Designing an antibody against an XRE family transcriptional regulator

How does a protein grip a helical surface on which positive and negative charges lie side by side, interspersed with greasy side chains? A charge that suits one spot may be repelled a turn of helix away, and burying any charge costs favorable interactions with water. That was the problem posed by this XRE family transcriptional regulator from Bacillota, and the binder was an antibody Fv. All structures and binding effects here were computed rather than measured, and may be mistaken.

The target sequence, possibly a single domain of the protein, was: MEIKDILSRIGFVRNQANLSARELSGRMGMSPQYMAQVESGRIVLTVEKLLEILEICNFPIDRFFSPDINDYNVDKELEKLINALSTEKKKHIIEFIKN

The starting antibody, numbered sequentially along each chain, was: VH: EVKLHQSGAELVNPGASVKISCKAPGYSFADQFTEWVKQRPGHGLEWIGEIFPANGKTNYNEKFKDKATFTADTSSNTAYMQLSSLTSDDSAVYYCAKFRMAYWGQGTTVTVSS VL: DIELTQSPSSMYASLGERVTITCKASQDIILRLNWFQQKPGKSPKTLIYHASNLVDGVPSRFSGSGSGQDYSLIISSLEFEDMGIYYCLQRGYRGITFGGGTKLELK

In silico complex, binder last:
């Protein structure tokens, strides 16, 4: 994973949290241009700032580094639906997936 | 240094509304969240919520969503909090703050007469 | 919501003494902790942001440390002007929560 990929993923994470670059910069107490400059590669991003961005956006760090980050929203919806199911319905779904 | 100036103390009747202002320097107003905080003896400090003045986006603490309403006027660099349906529980000192709570206003005391 | 527990709730200290005030979070808050001071009848004044960063104009005798769930505010040599109540606060995606405060009084 290259730094370019990390910066692109930050843009994805921010957008799924419904935050503009200026809003996220303001939330962090930084200049209005901070996030735009981070995402374009003009500013070096520290690990501490990355963790702050992920917390503000409520995004799990393990999913941020996952190869399948684009599946995050689908996976989250699926988990919510599965957790609402009865044990009997869960068993039926397991049988369908195995077969 | 960011200086925030709040409107003066309010003495109000139960059931009324009050509107508190918070003026900031122009360079720090529109693109920085304005936070609102309540302080009462025995209840500590409570975050009421926030507004992003550039686009009017608000986030409210669920406890206060039916009590407080935020607005902002970028032409005057002033944020506002309106408190409605006042009761004695709303008597407190109210603060605005900016830049991740680094800078605080001087506070506005609201007293709801009984 | 994330709870912040400050210790002690009050304390006495002598001029020149090293003072340590602690703040424990109910979960890992990843250095998202501020410390502020409030003197009687005055508005709050932020001392430390992001756990260890000193706000411009705050005396260097103040410092912050910690990580995860456990954070400390340190006054290396207490001065008369340092009396007041000290609070921690944190900001997460669900909003801001505050510690209960620590009242610092001269012995």
């Amino acid at each position: 994973m290259e730094i370019k990929d990390i910066l692109s993923r930050i843009g994805f994470v921010r957008n799924q949290a419904n935050l503009s670059a200026r809003e996220l910069s303001g939330r962090m107490g930084m200049s209005p241009q901070y996030m735009a400059q981070v995402e374009s590669g003009r500013i070096v991003l520290t690990v501490e700032k990355l963790l702050e961005i992920l917390e503000i956006c409520n995004f799990p760090i393990d999913r941020f580094f996952s190869p399948d980050i684009n599946d995050y929203n689908v996976d989250k919806e699926l988990e919510k639906l599965i957790n609402a199911l009865s044990t009997e319905k869960k068993k039926h779904i397991i049988e369908f997936i195995k077969n | 240094e960011v200086k925030l100036h709040q409107s003066g103390a309010e003495l109000v009747n139960p059931g009324a509304s009050v509107k508190i202002s918070c003026k900031a320097p122009g360079y720090s107003f529109a693109d920085q969240f304005t936070e609102w905080v309540k302080q009462r003896p025995g209840h500590g400090l409570e975050w009421i919520g926030e507004i992003f003045p550039a686009n009017g986006k608000t986030n409210y603490n669920e406890k206060f969503k039916d009590k407080a309403t935020f607005t902002a006027d970028t032409s005057s660099n002033t944020a506002y909090m309106q408190l409605s349906s006042l009761t004695s529980d709303d008597s407190a000192v109210y603060y605005c703050a900016k830049f991740r709570m680094a800078y605080w206003g001087q506070g506005t005391t609201v007293t709801v007469s009984s | 919501d994330i709870e912040l527990t400050q210790s002690p709730s009050s304390m006495y200290a002598s001029l020149g003494e090293r003072v340590t005030i602690t703040c424990k979070a109910s979960q890992d808050i990843i250095l998202r902790l501020n410390w502020f001071q409030q003197k009687p009848g005055k508005s709050p004044k932020t001392l430390i942001y992001h756990a260890s960063n000193l706000v411009d104009g705050v005396p260097s005798r103040f410092s912050g440390s910690g990580s995860g769930q456990d954070y400390s505010l340190i006054i290396s040599s207490l001065e008369f002007e340092d009396m007041g109540i000290y609070y921690c606060l944190q900001r997460g995606y669900r909003g801001i929560t505050f510690g209960g405060g620590t009242k610092l009084e001269l012995k």

In the starting model, the heavy chain faced target Arg22, Glu23 and Arg27, while the light chain reached Leu51, Glu55 and Asn58. Each candidate was compared with its parent, the best design up to that point.

The first candidate, light Arg91→Tyr, was predicted to diminish binding sharply. Arg91, in CDR-L3, had rested against target Arg27, so removing a like charge might have seemed helpful. Yet the complex could no longer be modelled reliably, and the old contacts did not explain why.

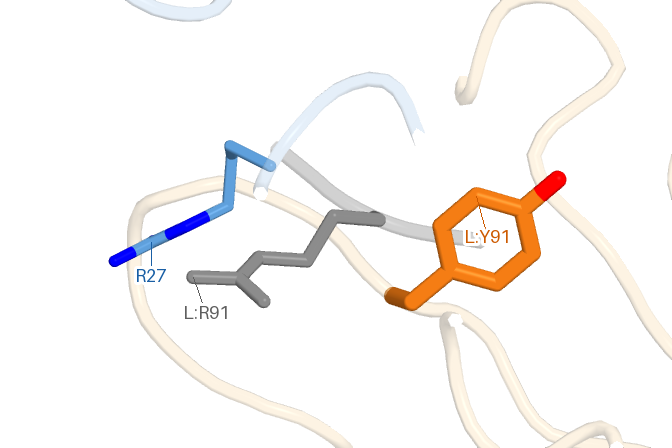
Light Arg91→Tyr beside target Arg27, with the old side chain gray, the new one orange and target residues blue. These views use one predicted model apiece and draw its polar contacts as dashes; only those that persist from model to model count as bonds in the text.

Heavy Asp31→Val was computed to be highly unfavorable. This CDR-H1 aspartate had formed a salt bridge with target Arg22 and lain against Pro32. Valine offers nothing to an arginine's charge, which may be why no dependable binding mode emerged.

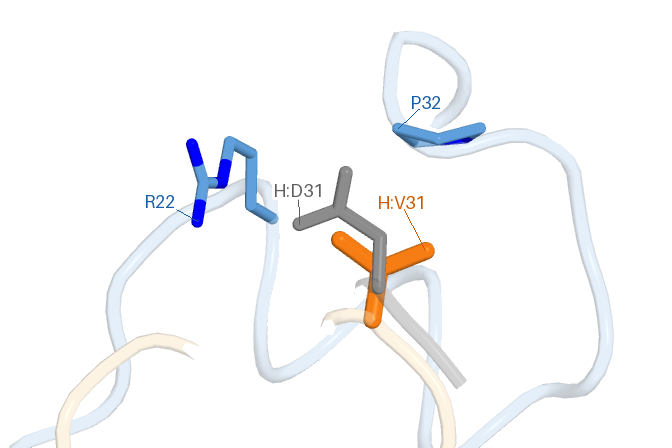
Heavy Asp31→Val near target Arg22 and Pro32.

For light Arg91→Asp/Gly92→Tyr/Tyr93→Lys, the prediction was greatly diminished binding. In the parent, these residues had met target Arg27, grazed Glu55 and leaned on Asn58, respectively. Aspartate could in principle pair with Arg27, but the rewritten loop had no trustworthy placement, and no single edit could be blamed.

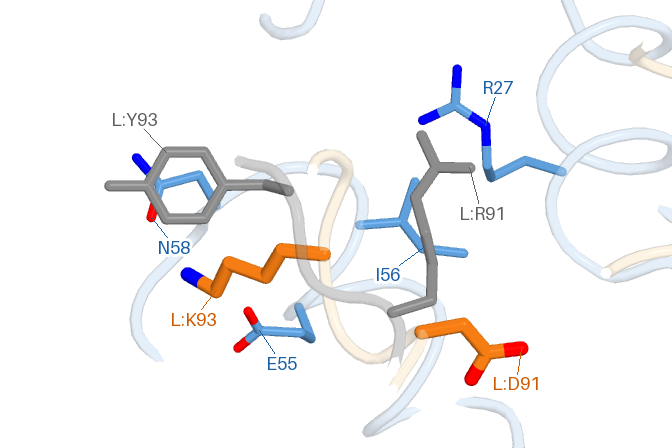
Light Tyr93→Lys and Arg91→Asp, laid onto the parent's pose, with target Arg27, Glu55, Ile56 and Asn58.

Heavy Ala54→Gly/Phe99→Gly with light Arg32→Leu was predicted to boost binding. Neither heavy position had made much contact. In CDR-L1, Arg32 had formed a salt bridge with target Glu55, whereas leucine nestled against Glu52, Glu55 and Ile56, suggesting that this patch welcomed nonpolar packing despite its acids.

Elsewhere, heavy Glu35 paired with target Arg27 and light Ile30 gained a backbone hydrogen bond to Glu55. Heavy Gln32 lost its bond to the target Met30 backbone, and heavy Arg100 its salt bridge to Glu52. The edits shared the credit, and this candidate became the parent.

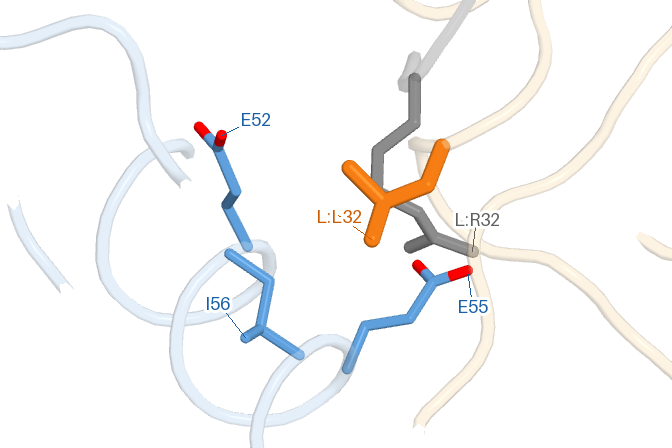
Light Arg32→Leu among target Glu52, Glu55 and Ile56.

Next came heavy Phe33→Asp/Phe52→Leu with light Leu31→Ile, computed to be strongly unfavorable. The phenylalanines had covered target Arg22, Glu23 and Arg27, while Leu31 had contacted Leu51, Glu52 and Glu55. Flat rings can shelter the long stems of charged side chains, and losing that cover may have contributed to the uncertain docking.

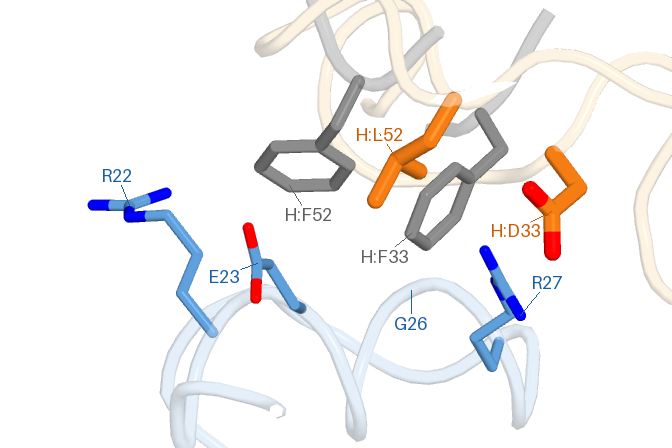
Heavy Phe33→Asp and Phe52→Leu with target Arg22, Glu23, Gly26 and Arg27.

Heavy Phe52→Leu/Lys57→Tyr with light His50→Ser was predicted to diminish binding severely. Besides removing the ring again, it gave up Lys57's salt bridge to target Glu23 and hydrogen bond to the Asn18 backbone, along with His50's hydrogen bond to Glu52. Without a credible model, these losses could not be weighed separately.

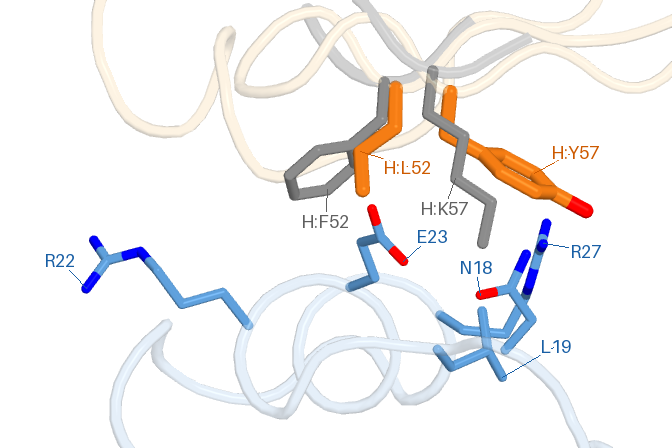
Heavy Lys57→Tyr and Phe52→Leu, laid onto the parent's pose, with target Asn18, Leu19, Arg22, Glu23 and Arg27.

Heavy Asn59→Glu, in CDR-H2, was computed to be unfavorable. Asparagine had only brushed target Arg27, and glutamate found no lasting partner. Heavy Glu35 also lost its salt bridge to Arg27, while light Ile30 lost its bond to Glu55 and light Leu32 its contact with Ile56. Another acid near heavy Glu35 and Glu50 may have unsettled the interface.

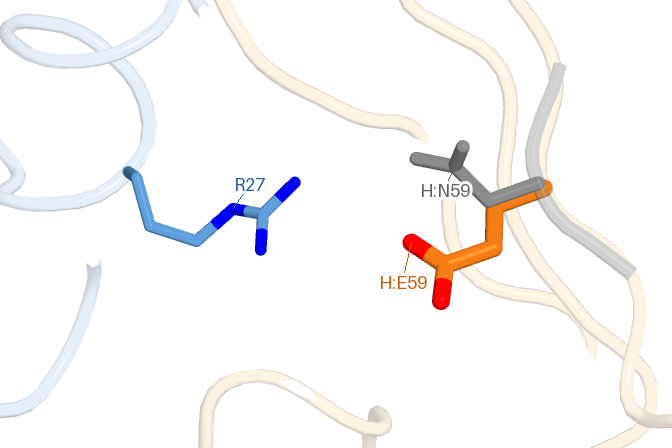
Heavy Asn59→Glu near target Arg27.

With heavy Phe52→Met alone, predicted binding was greatly diminished. The CDR-H2 ring had lain across target Arg22 and Glu23, and its replacement left the antibody's position unresolved. Methionine is hydrophobic too, so the flat, rigid shape probably mattered, consistent with both candidates that had leucine here.

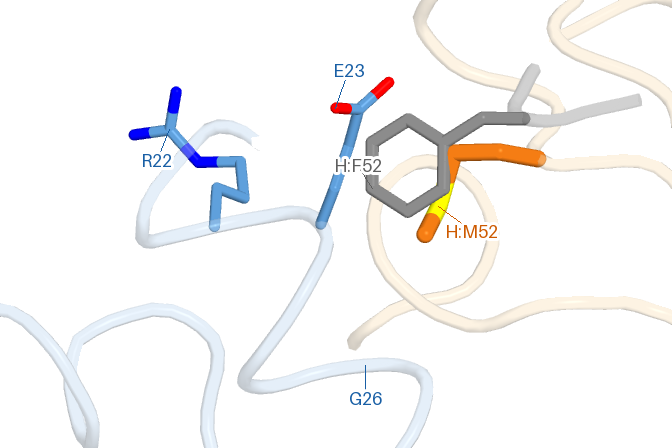
Heavy Phe52→Met with target Arg22, Glu23 and Gly26.

Heavy Asp31→Gly was computed to be very unfavorable. It removed the side chain that met target Arg22 and Pro32, and again no reliable complex formed. Since both branched valine and tiny glycine fared badly, the missing carboxylate was a likelier cause than crowding.

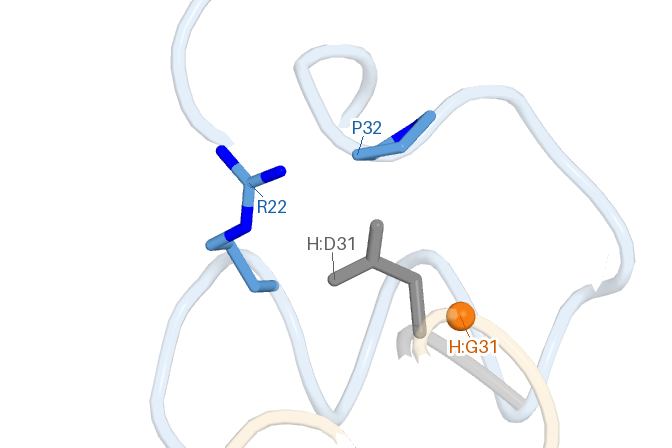
Heavy Asp31→Gly, laid onto the parent's pose, with target Arg22 and Pro32.

Light Asn53→Lys was predicted to boost binding. The CDR-L2 asparagine had made no consistent contact, but the longer, positive lysine reached target Glu48 to form a salt bridge. Heavy Arg100 also regained its pairing with Glu52. The edit apparently recruited an unused acid at little cost, and it was carried forward.

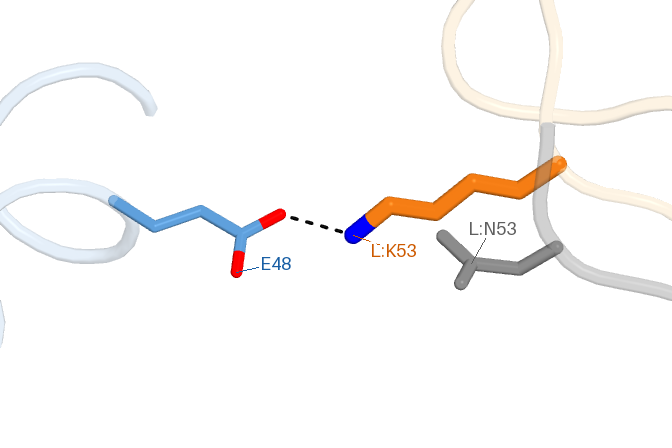
Light Asn53→Lys with target Glu48.

Heavy Ala30→Thr with light Ala51→Ile/Tyr93→Gly was computed to be favorable. Neither alanine nor its replacement engaged the target steadily. Tyr93 had rested on target Ala17 and Asn58, while glycine made a backbone-to-backbone hydrogen bond with Glu55, perhaps because a smaller, more flexible residue let the loop settle closer.

Light Arg91 now bonded to the target Arg27 backbone and light Arg94 lay against Asn58, although heavy Arg100 lost its contact with Arg27, its bond to the Met28 backbone and its salt bridge to Glu52. No edit was tested alone, and all three passed into the new parent.

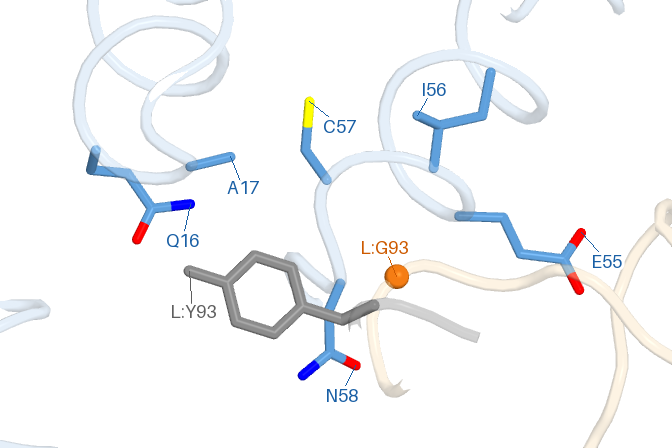
Light Tyr93→Gly with target Gln16, Ala17, Glu55, Ile56, Cys57 and Asn58.

The candidate carrying light Leu32→Ile/Arg91→Trp/Arg94→Asn was predicted to diminish binding. Isoleucine kept target Glu55 and Ile56 but lost Glu52. Tryptophan lay against Arg27 without the hydrogen bond to its backbone, and asparagine scarcely reached Asn58. Heavy Arg100 recovered the contacts it had just lost, but that apparently did not compensate.

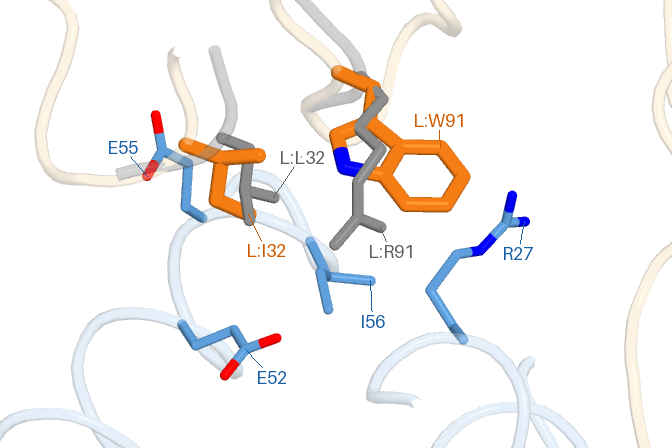
Light Leu32→Ile and Arg91→Trp with target Arg27, Glu52, Glu55 and Ile56.

Heavy Glu50→Tyr was computed to be unfavorable. A salt bridge from CDR-H2 to target Arg27 gave way to simple packing. Heavy Phe33 gained contact with Gly26, but light Arg91's positive charge again sat close to Arg27. The glutamate had probably helped to offset this cluster of arginines.

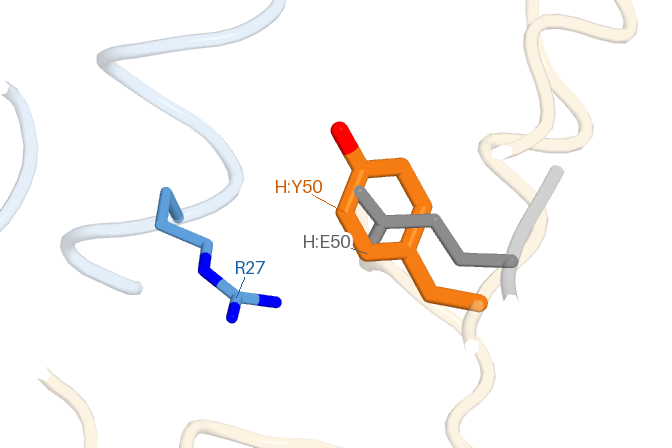
Heavy Glu50→Tyr beside target Arg27.

A steep drop in binding was predicted for heavy Phe33→Ile/Glu35→Gln/Glu50→Arg. Target Arg27 had been flanked by the ring and paired with the glutamates. These edits removed the ring, neutralized one acid and reversed the other's charge, together a plausible reason why no convincing complex appeared.

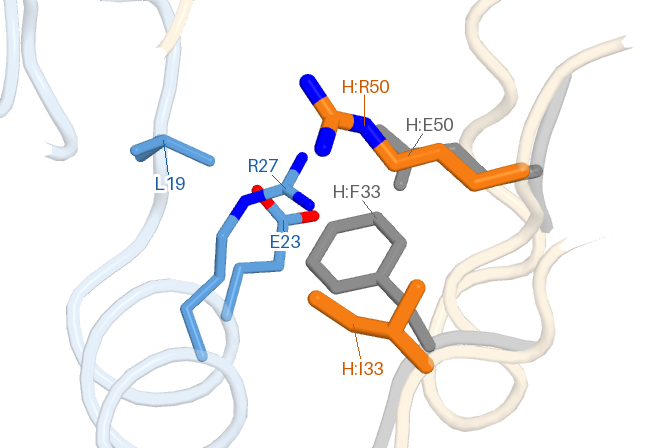
Heavy Phe33→Ile and Glu50→Arg, laid onto the parent's pose, with target Leu19, Glu23 and Arg27.

Light Ile29→Tyr/Leu32→Asn/His50→Asp was computed to be markedly unfavorable. Tyrosine, like isoleucine, only skimmed target Glu55. Asparagine largely gave up leucine's hold on Glu52, Glu55 and Ile56, and aspartate put a negative charge beside Glu52, which histidine had merely grazed. Light Leu31 and heavy Arg100 gained some packing, but light Ile30 left target Leu51 and light Arg91 lost its hydrogen bond. Poorer packing and repulsion probably both contributed.

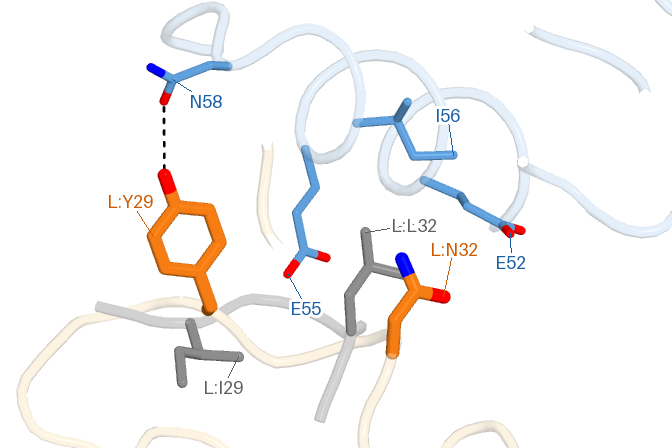
Light Leu32→Asn and Ile29→Tyr with target Glu52, Glu55, Ile56 and Asn58.

The best design overall was therefore the eleventh candidate, carrying heavy Ala30→Thr/Ala54→Gly/Phe99→Gly and light Arg32→Leu/Ala51→Ile/Asn53→Lys/Tyr93→Gly. It had a confidently modelled interface and was predicted to bind far better than the starting antibody.

Its sequence was: VH: EVKLHQSGAELVNPGASVKISCKAPGYSFTDQFTEWVKQRPGHGLEWIGEIFPGNGKTNYNEKFKDKATFTADTSSNTAYMQLSSLTSDDSAVYYCAKGRMAYWGQGTTVTVSS VL: DIELTQSPSSMYASLGERVTITCKASQDIILLLNWFQQKPGKSPKTLIYHISKLVDGVPSRFSGSGSGQDYSLIISSLEFEDMGIYYCLQRGGRGITFGGGTKLELK

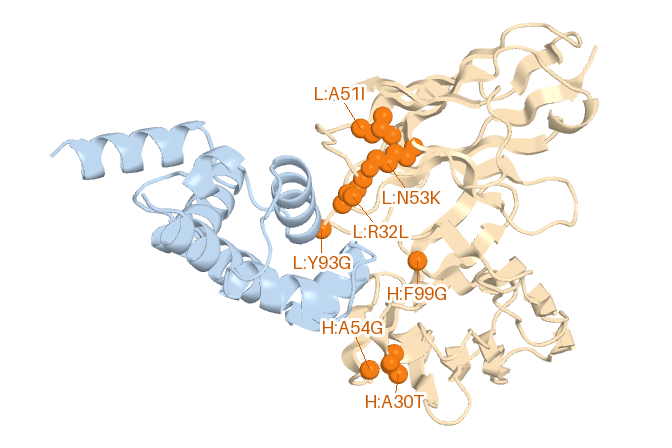
The final complex, with the target pale blue, the antibody pale orange and side chains that differ from the start as orange spheres.

What, then, did this target want? On the heavy chain, the predictions favored matched charges: Asp31 for target Arg22, Glu35 and Glu50 for Arg27, and Lys57 with a hydrogen-bonding Asn55 for Glu23. They also favored flat rings at heavy 33 and 52, with the clearer evidence at 52.

On the light chain, they favored nonpolar residues at 30 through 32 against target Leu51, Glu52, Glu55 and Ile56, backbone hydrogen bonds to Glu55, including one from Gly93, and an Arg91 able to reach the Arg27 backbone. Light Lys53 helped when introduced, although its salt bridge to Glu48 was not among the final model's contacts. The predictions argued against stripping the heavy chain's paired acids or rings, adding an acid at heavy 59, and combining a polar light 32 with a negative charge beside target Glu52.